The binder, an 83-residue minibinder, covered a stretch of strands, loops and short helices on an S1 motif domain-containing protein from Actinomycetes. On this surface, exposed hydrophobic side chains lay among charged ones, many of them arginines.

Target sequence: MPNPALNERELAYLRTLRRGQRITGRVIEIADFGVTFVDIGGFTAMINIPELSWRRIDHPADVVAVGQEVTAEILDVDVERGRVPLSLKALQEDPLIDLRQRIGRTVTGPVTKVVPIGAFVRIEDVKNGFEGLVPRSELADRDVRHGDVLTVEIIRVDVTRRRIELALPTRRA

Starting binder: MSKIDWLIDYVKEYLDQDSEDYKIFIDLLNRLKNSSKETILIFLEFKLERADWDLLFRPDDEELKEFREIVKELLEDFKKKFG

A model of the two together, with the target as the first chain:
Amino acid sequence: MPNPALNERELAYLRTLRRGQRITGRVIEIADFGVTFVDIGGFTAMINIPELSWRRIDHPADVVAVGQEVTAEILDVDVERGRVPLSLKALQEDPLIDLRQRIGRTVTGPVTKVVPIGAFVRIEDVKNGFEGLVPRSELADRDVRHGDVLTVEIIRVDVTRRRIELALPTRRA
Amino acid sequence: MSKIDWLIDYVKEYLDQDSEDYKIFIDLLNRLKNSSKETILIFLEFKLERADWDLLFRPDDEELKEFREIVKELLEDFKKKFG
């Protein structure tokens, strides 16, 4: 845990840091609830799971390890709470951008969840791959279940909202 | 009056006890039994941020939306009660 009671040395150090600054540190702990703590030079900063990767991960150990040196972007310097949140993903390319190049293509993947408004389908053949939604209107009277394999067309990729819209392919030659 | 016991009772009232979210949530709460209020707040803020993040990958998942709302209300009620 970051020390919420900052001494004068820590306050002086924090004043040298800026939002957007690139900084290198060493992972010193991965807490049970999934926050990664990083020593950045005598102050302990933190990385929440959403900032470790552009892709969904289940646990920080999927992408970092205790003792590992990491380079991250400073998201904020919160003197009041004694927190310096960091981001690894800010220094990485967003893979959704590449996915836009596949709009109009078909992919085959499993249904990962059925909800009233449609079915989520995994469209990448990797662990924790991106998923898109096939709307109920596209499914019509199909009885689609978790684990069913569908061939779908990628029709829209909204990078800002991180939404991938899918449709069933039109019948064609 | 244990802060964690209060949280466990809250989670039991609002989450489906057969769900993975319930089981994971209860397990993590039990690991925090000797933790400060500040650590518990960070945990609850993390759970909310994680739920918001999961919704980015499945934005129309109504079960996940409900879970996210329960966590948000829990955080707000925890702050009100333990201040």
């Amino acid at each position: 845990m970051p020390n919420p009671a900052l001494n004068e040395r820590e306050l002086a150090y924090l004043r040298t840091l800026r939002r957007g600054q690139r900084i290198t540190g060493r992972v010193i702990e991965i807490a049970d609830f999934g926050v990664t703590f990083v020593d950045i030079g005598g102050f302990t900063a933190m990385i929440n799971i959403p900032e470790l990767s552009w892709r969904r991960i289940d646990h920080p150990a999927d992408v970092v390890a205790v003792g590992q040196e990491v380079t991250a972007e400073i998201l904020d310097v919160d003197v009041e709470r004694g927190r310096v949140p960091l981001s690894l993903k800010a220094l990485q390319e967003d893979p959704l951008i590449d996915l836009r190049q596949r709009i109009g293509r078909t992919v085959t993947g499993p249904v990962t969840k059925v909800v009233p408004i449609g079915a989520f389908v995994r469209i990448e053949d990797v662990k924790n791959g991106f998923e898109g939604l096939v709307p109920r209107s596209e499914l019509a009277d199909r009885d689609v279940r978790h684990g069913d394999v569908l061939t779908v067309e990628i029709i829209r990729v909204d990078v800002t909202r991180r939404r991938i819209e899918l449709a069933l392919p039109t019948r064609r030659a | 009056m244990s802060k964690i016991d209060w949280l466990i009772d809250y989670v039991k009232e609002y989450l489906d006890q057969d769900s993975e979210d319930y089981k994971i949530f209860i397990d993590l709460l039990n690991r925090l039994k000797n933790s400060s209020k500040e650590t518990i707040l960070i945990f609850l803020e993390f759970k909310l941020e994680r739920a918001d993040w999961d919704l980015l990958f499945r934005p129309d998942d109504e079960e996940l939306k409900e879970f996210r709302e329960i966590v948000k209300e829990l955080l707000e009620d925890f702050k009100k009660k333990f201040g």

Every structure and binding effect described here was computed, not measured. The binder's third helix ran from target R83 past F33 and N48 to R56, and the following loop reached target K113 and F120. Each mutant was made from, and compared with, the best design so far, called the working design.

## Helix 3 and the following loop

E45D+F57E+R58Q+D61S scored below the starting design. Binder E45, R58 and D61 had formed salt bridges with target R83, E131 and K113, respectively, and binder F57 had rested on target R55 and R56. The mutant could not be placed reliably, so shortening or neutralizing the charged side chains was only one possible cause.

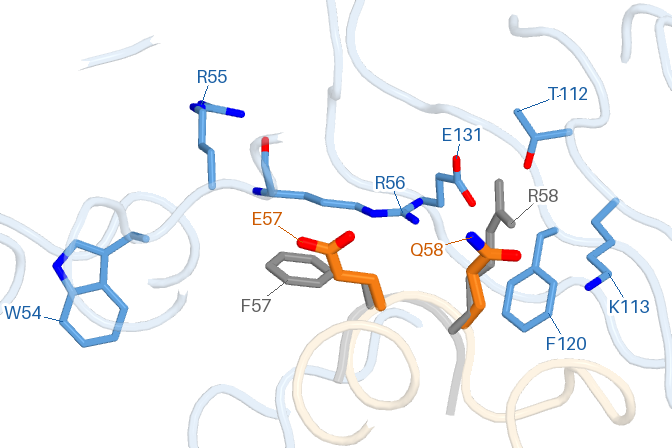
F57E and R58Q overlaid on the earlier pose near target R55, R56, F120 and E131, with old side chains gray, new ones orange and target residues blue. The close-ups each come from a single predicted structure, whose polar contacts are dashed; the discussion ignores those that don't recur across predictions.

## Two aromatic positions

F46V+W53V was expected to hurt binding. Binder F46 had lain against target F33 and V35, and binder W53 had spanned target I49, P50, R56 and I57. No dependable pose emerged, but the small valines probably could not cover the same surface.

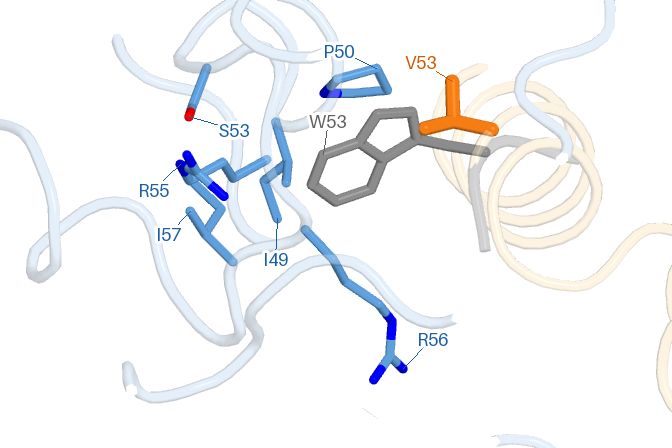
W53V beside target I49, P50, R56 and I57.

## Positions 18 and 50

With D18K+R50Q, predicted affinity rose sharply, and this mutant became the working design. Binder R50 had hydrogen-bonded to the backbone of target I57, but sat near the like charge of target R56. The neutral glutamine instead hydrogen-bonded to target N48 and the F33 backbone, and touched target I49. Loop position 18 made no lasting contact in either form, so R50Q was the likelier cause, though it was not tested alone.

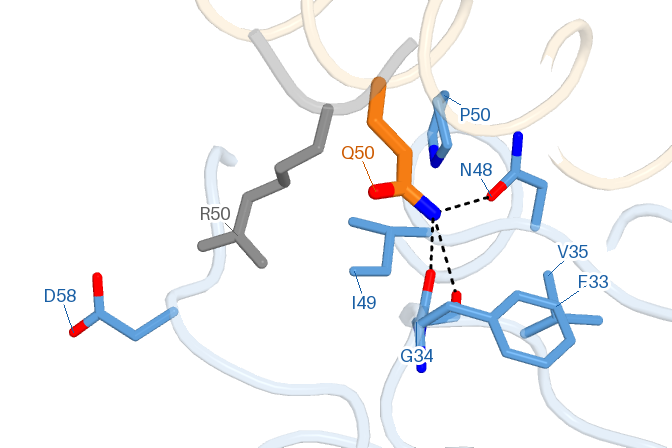
R50Q among target F33, N48 and I49.

## Positions 45, 47, 50 and 58

E45S+K47E+Q50F+R58K scored far below the working design. Phenylalanine could not supply the side-chain hydrogen bonds of binder Q50, nor serine the salt bridges from binder E45 to target R81 and R83. Binder K47 had only grazed target F33, while binder R58 had paired with target E131. The mutant's placement was too uncertain to apportion the loss.

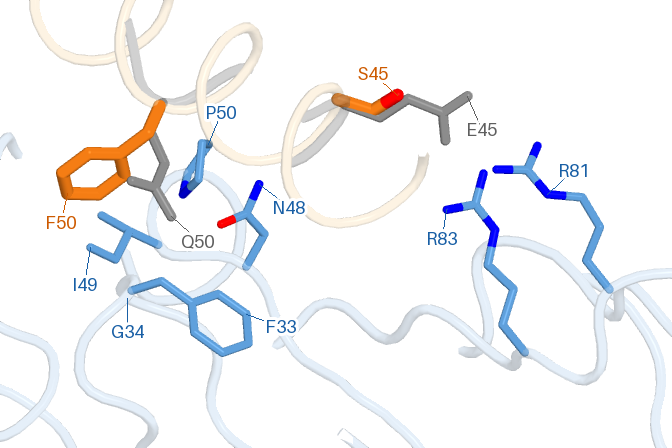
Q50F and E45S overlaid on the earlier pose near target F33, N48, R81 and R83.

## Facing target R56

D54E+F57R was predicted to bind much more weakly. Binder position 54 kept its salt bridge to target R56, and position 57 still leaned on that residue, so the contacts explained little. Putting an arginine beside target R55 and R56 may have introduced repulsion.

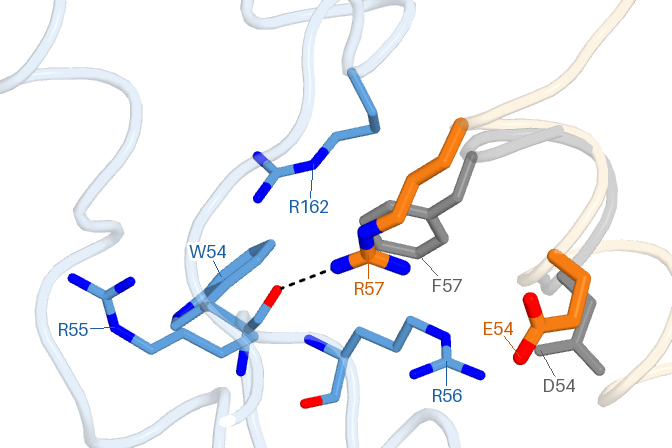
F57R and D54E next to target R55 and R56.

## Along helix 3

Predicted affinity fell with I42F+Q50R+D52E+L56E, and the pose shifted. Binder F42 reached more of the target than isoleucine had, including F33 and V35, but the restored R50 gave up the glutamine's hydrogen bonds and again approached target R56. Binder E56 only brushed target R162, which leucine had packed against, and position 52 stayed clear of the target. The return of arginine was a plausible contributor.

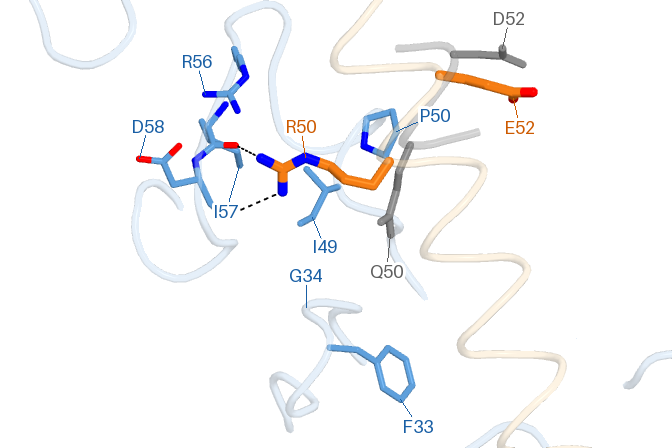
Q50R and D52E, with target F33, I49, R56 and I57.

## Position 45

E45W was predicted to be harmful. Binder E45 had bridged to target R81 and R83, whereas tryptophan merely lay against R83, and binder L41 lost touch with target R81. This single swap suggested that the arginine pair was better served by negative charge than by aromatic bulk.

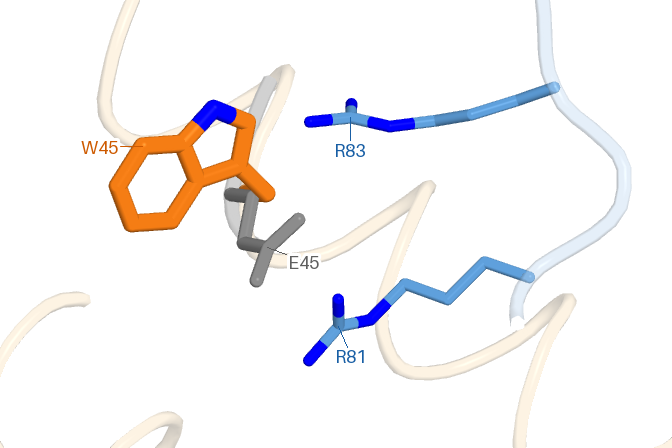
E45W beside target R81 and R83.

## Positions 13, 39, 46 and 60

E13K+T39D+F46M+D60G scored far above the working design and replaced it. Binder M46 kept the phenylalanine's contacts with target V35, M46 and N48. Binder G60 only skimmed the target V115 and I117 patch where aspartate had packed, D39 lightly touched target R81, and position 13 remained away from the interface. In helix 2, binder I24 and R31 gained contact with target F33, and R31 switched its salt bridge from target D32 to E29. Removing a charge from a hydrophobic patch may have helped, as may methionine's flexibility, but no swap was isolated.

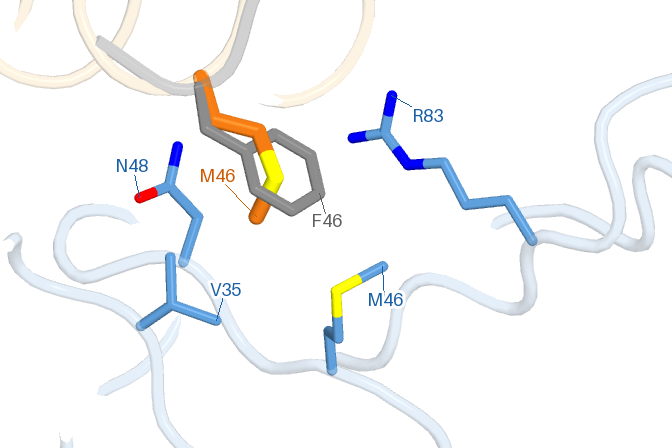
F46M against target V35, M46 and N48.

## Helices 2 and 3

D27A+R31V+I42V+L56Y was expected to hurt binding badly. Binder R31 had paired with target E29 and lain across F33 and F37, which a short, neutral valine was unlikely to reproduce. Binder I42 had met target R81 and R83, binder L56 target R162, and binder D27 just the edge of target F33. Without a trustworthy pose, the cause stayed open.

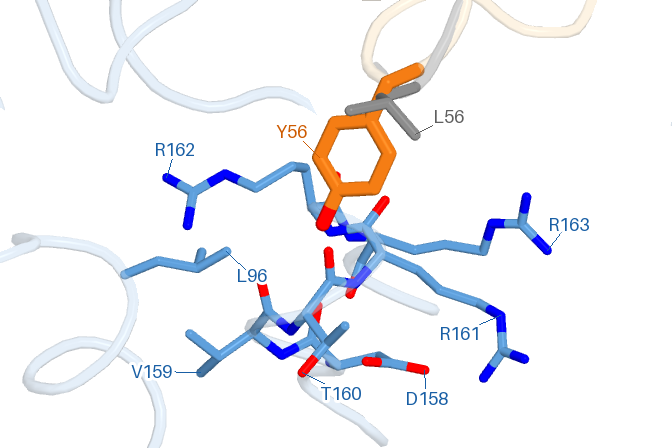
L56Y overlaid on the earlier pose near target R161, R162 and R163.

## Methionine at 50 and 58

Predicted affinity dropped steeply with Q50M+R58M. The methionines retained packing, binder 50 on target I49 and binder 58 on target F120. Gone were the hydrogen bonds to target N48 and the F33 and G34 backbone, and the salt bridge to target E131. Those polar contacts apparently outweighed any relief from removing binder R58's charge near target K113.

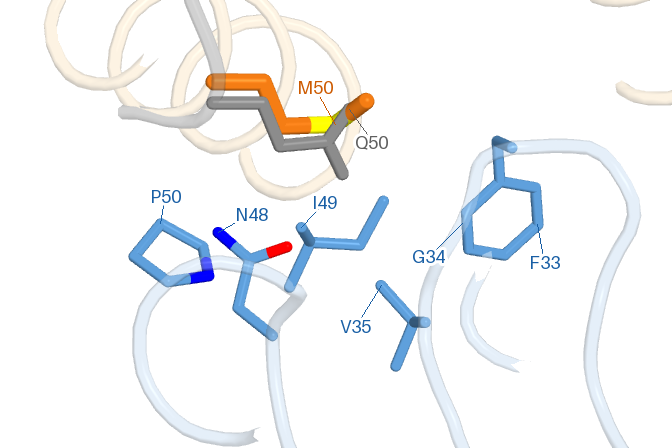
Q50M among target F33, G34, N48 and I49.

## Position 54

D54Y scored well below the working design, a large loss. Tyrosine packed against target R56 and hydrogen-bonded to the I57 backbone, but sacrificed the aspartate's salt bridge with R56, which was probably worth more. Binder I24 and R31 also came away from target F33.

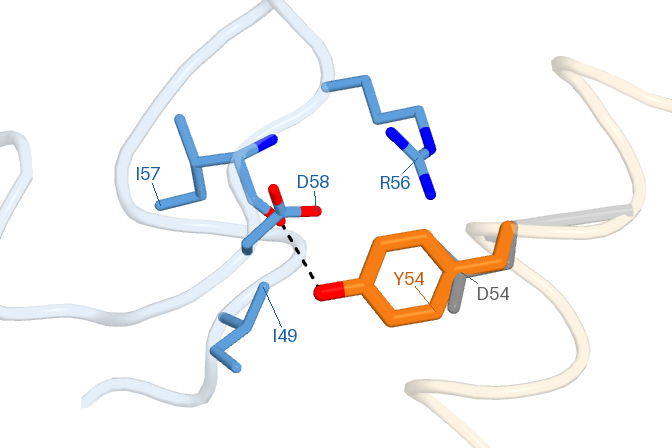
D54Y beside target R56 and I57.

## Tyrosine at 62

E62Y was predicted to be very harmful. At the start of helix 4, binder E62 had rested on target P116, which the tyrosine hardly reached. Binder I24 and R31 again left target F33. The ring may have fitted poorly, though so small a local change did not readily explain the size of the loss.

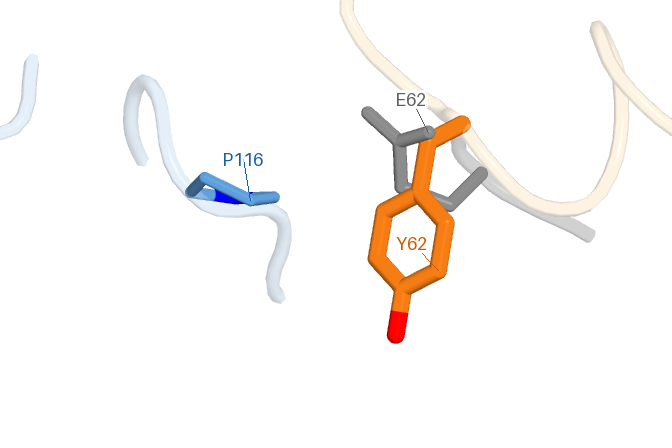
E62Y near target P116.

## Positions 24, 53, 54 and 59

I24L+W53F+D54N+P59Y was predicted to bind far more weakly. Binder L24 lost hold of target F33, and F53 traded target W54 and R162 for I49 and R56. Binder Y59 added contacts with target I117 and L133, but neutral N54 no longer engaged the target. As with D54Y, the missing salt bridge to target R56 was one likely factor.

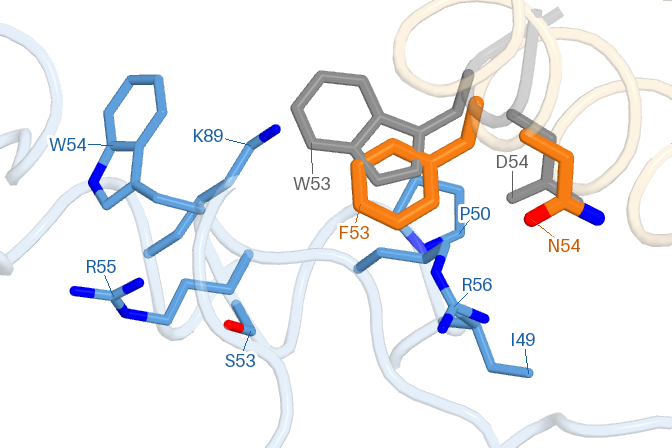
W53F and D54N near target I49, P50, W54 and R56.

## Proline at 62

E62P was predicted to be helpful and was carried forward. Binder P62 touched target V115 as well as P116, and binder W53 settled onto target I49 and R56. The compact ring probably suited this hydrophobic spot better than glutamate or bulky tyrosine, and proline is often well accommodated at a helix's start.

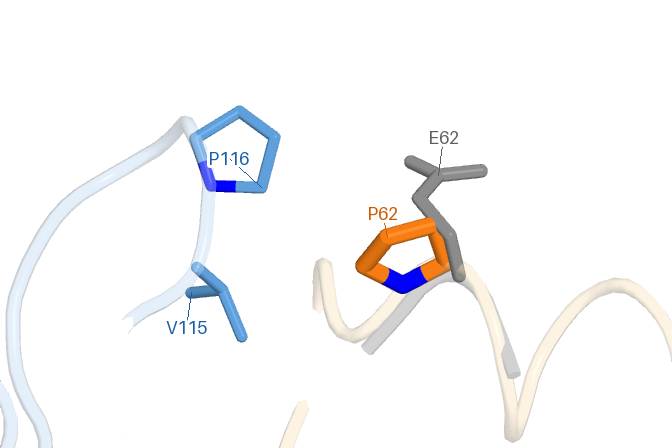
E62P against target V115 and P116.

## Positions 42 and 47

I42F+K47L scored far below the working design. Binder F42 left target R81 and spread over F33, V35, F37 and M46, while binder L47 lost the lysine's glancing contact with target F33. Binder F43 no longer met target M46, so the new ring may have crowded its neighbor. Both mutants containing I42F widened that residue's contacts yet lost predicted affinity, although neither isolated it.

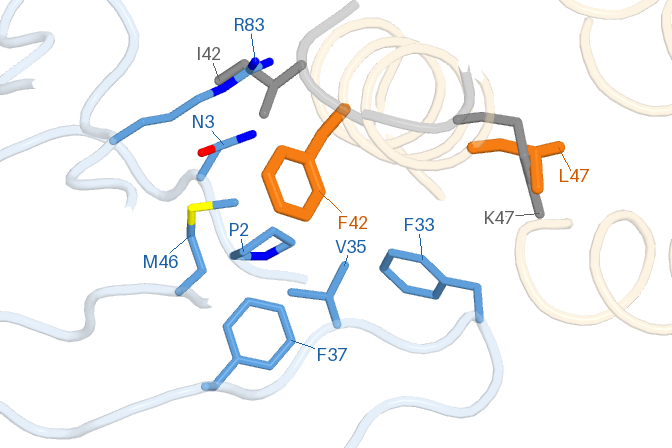
I42F among target F33, V35, F37, M46 and R83.

## What the predictions favored

The best design combined E13K+D18K+T39D+F46M+R50Q+D60G+E62P. It scored far above the start, and its interface was modelled with confidence.

Best binder: MSKIDWLIDYVKKYLDQKSEDYKIFIDLLNRLKNSSKEDILIFLEMKLEQADWDLLFRPGDPELKEFREIVKELLEDFKKKFG

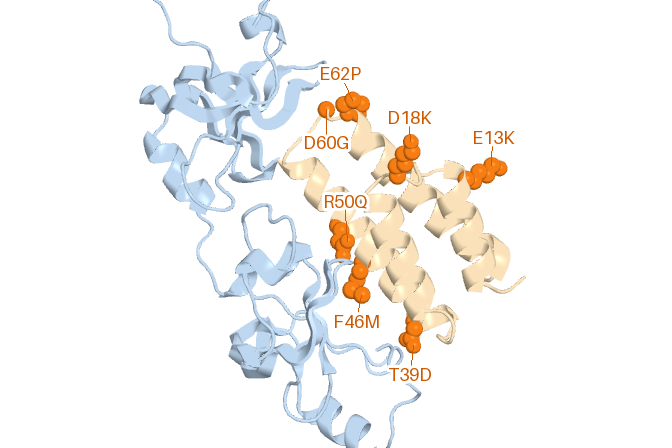
The whole complex, with the target pale blue, the binder pale orange and side chains that differ from the start as orange spheres.

The predictions favored nonpolar cover for the target's hydrophobic patches. Binder I24, L28, F43 and M46 lay over the region around target F33 and V35, binder W53 covered target I49 and P50, and a compact proline at binder 62 met target V115 and P116. Between the first two patches, glutamine at binder 50 offered neutral hydrogen bonding to target N48 and the F33 backbone.

They also favored matched charges, most directly acids at binder 45 and 54, facing target R81 and R56. Binder R31 and R58 paired with target E29 and E131, and binder D61 and E63 with target K113, although these positions were never changed alone.

The clearest things to avoid were large aromatics at binder 45, 54 and 62. Combined swaps also argued, less firmly, against positive charge at binder 50 or 57, nonpolar residues at 50, phenylalanine at 42, and shrinking 46 and 53 to valine.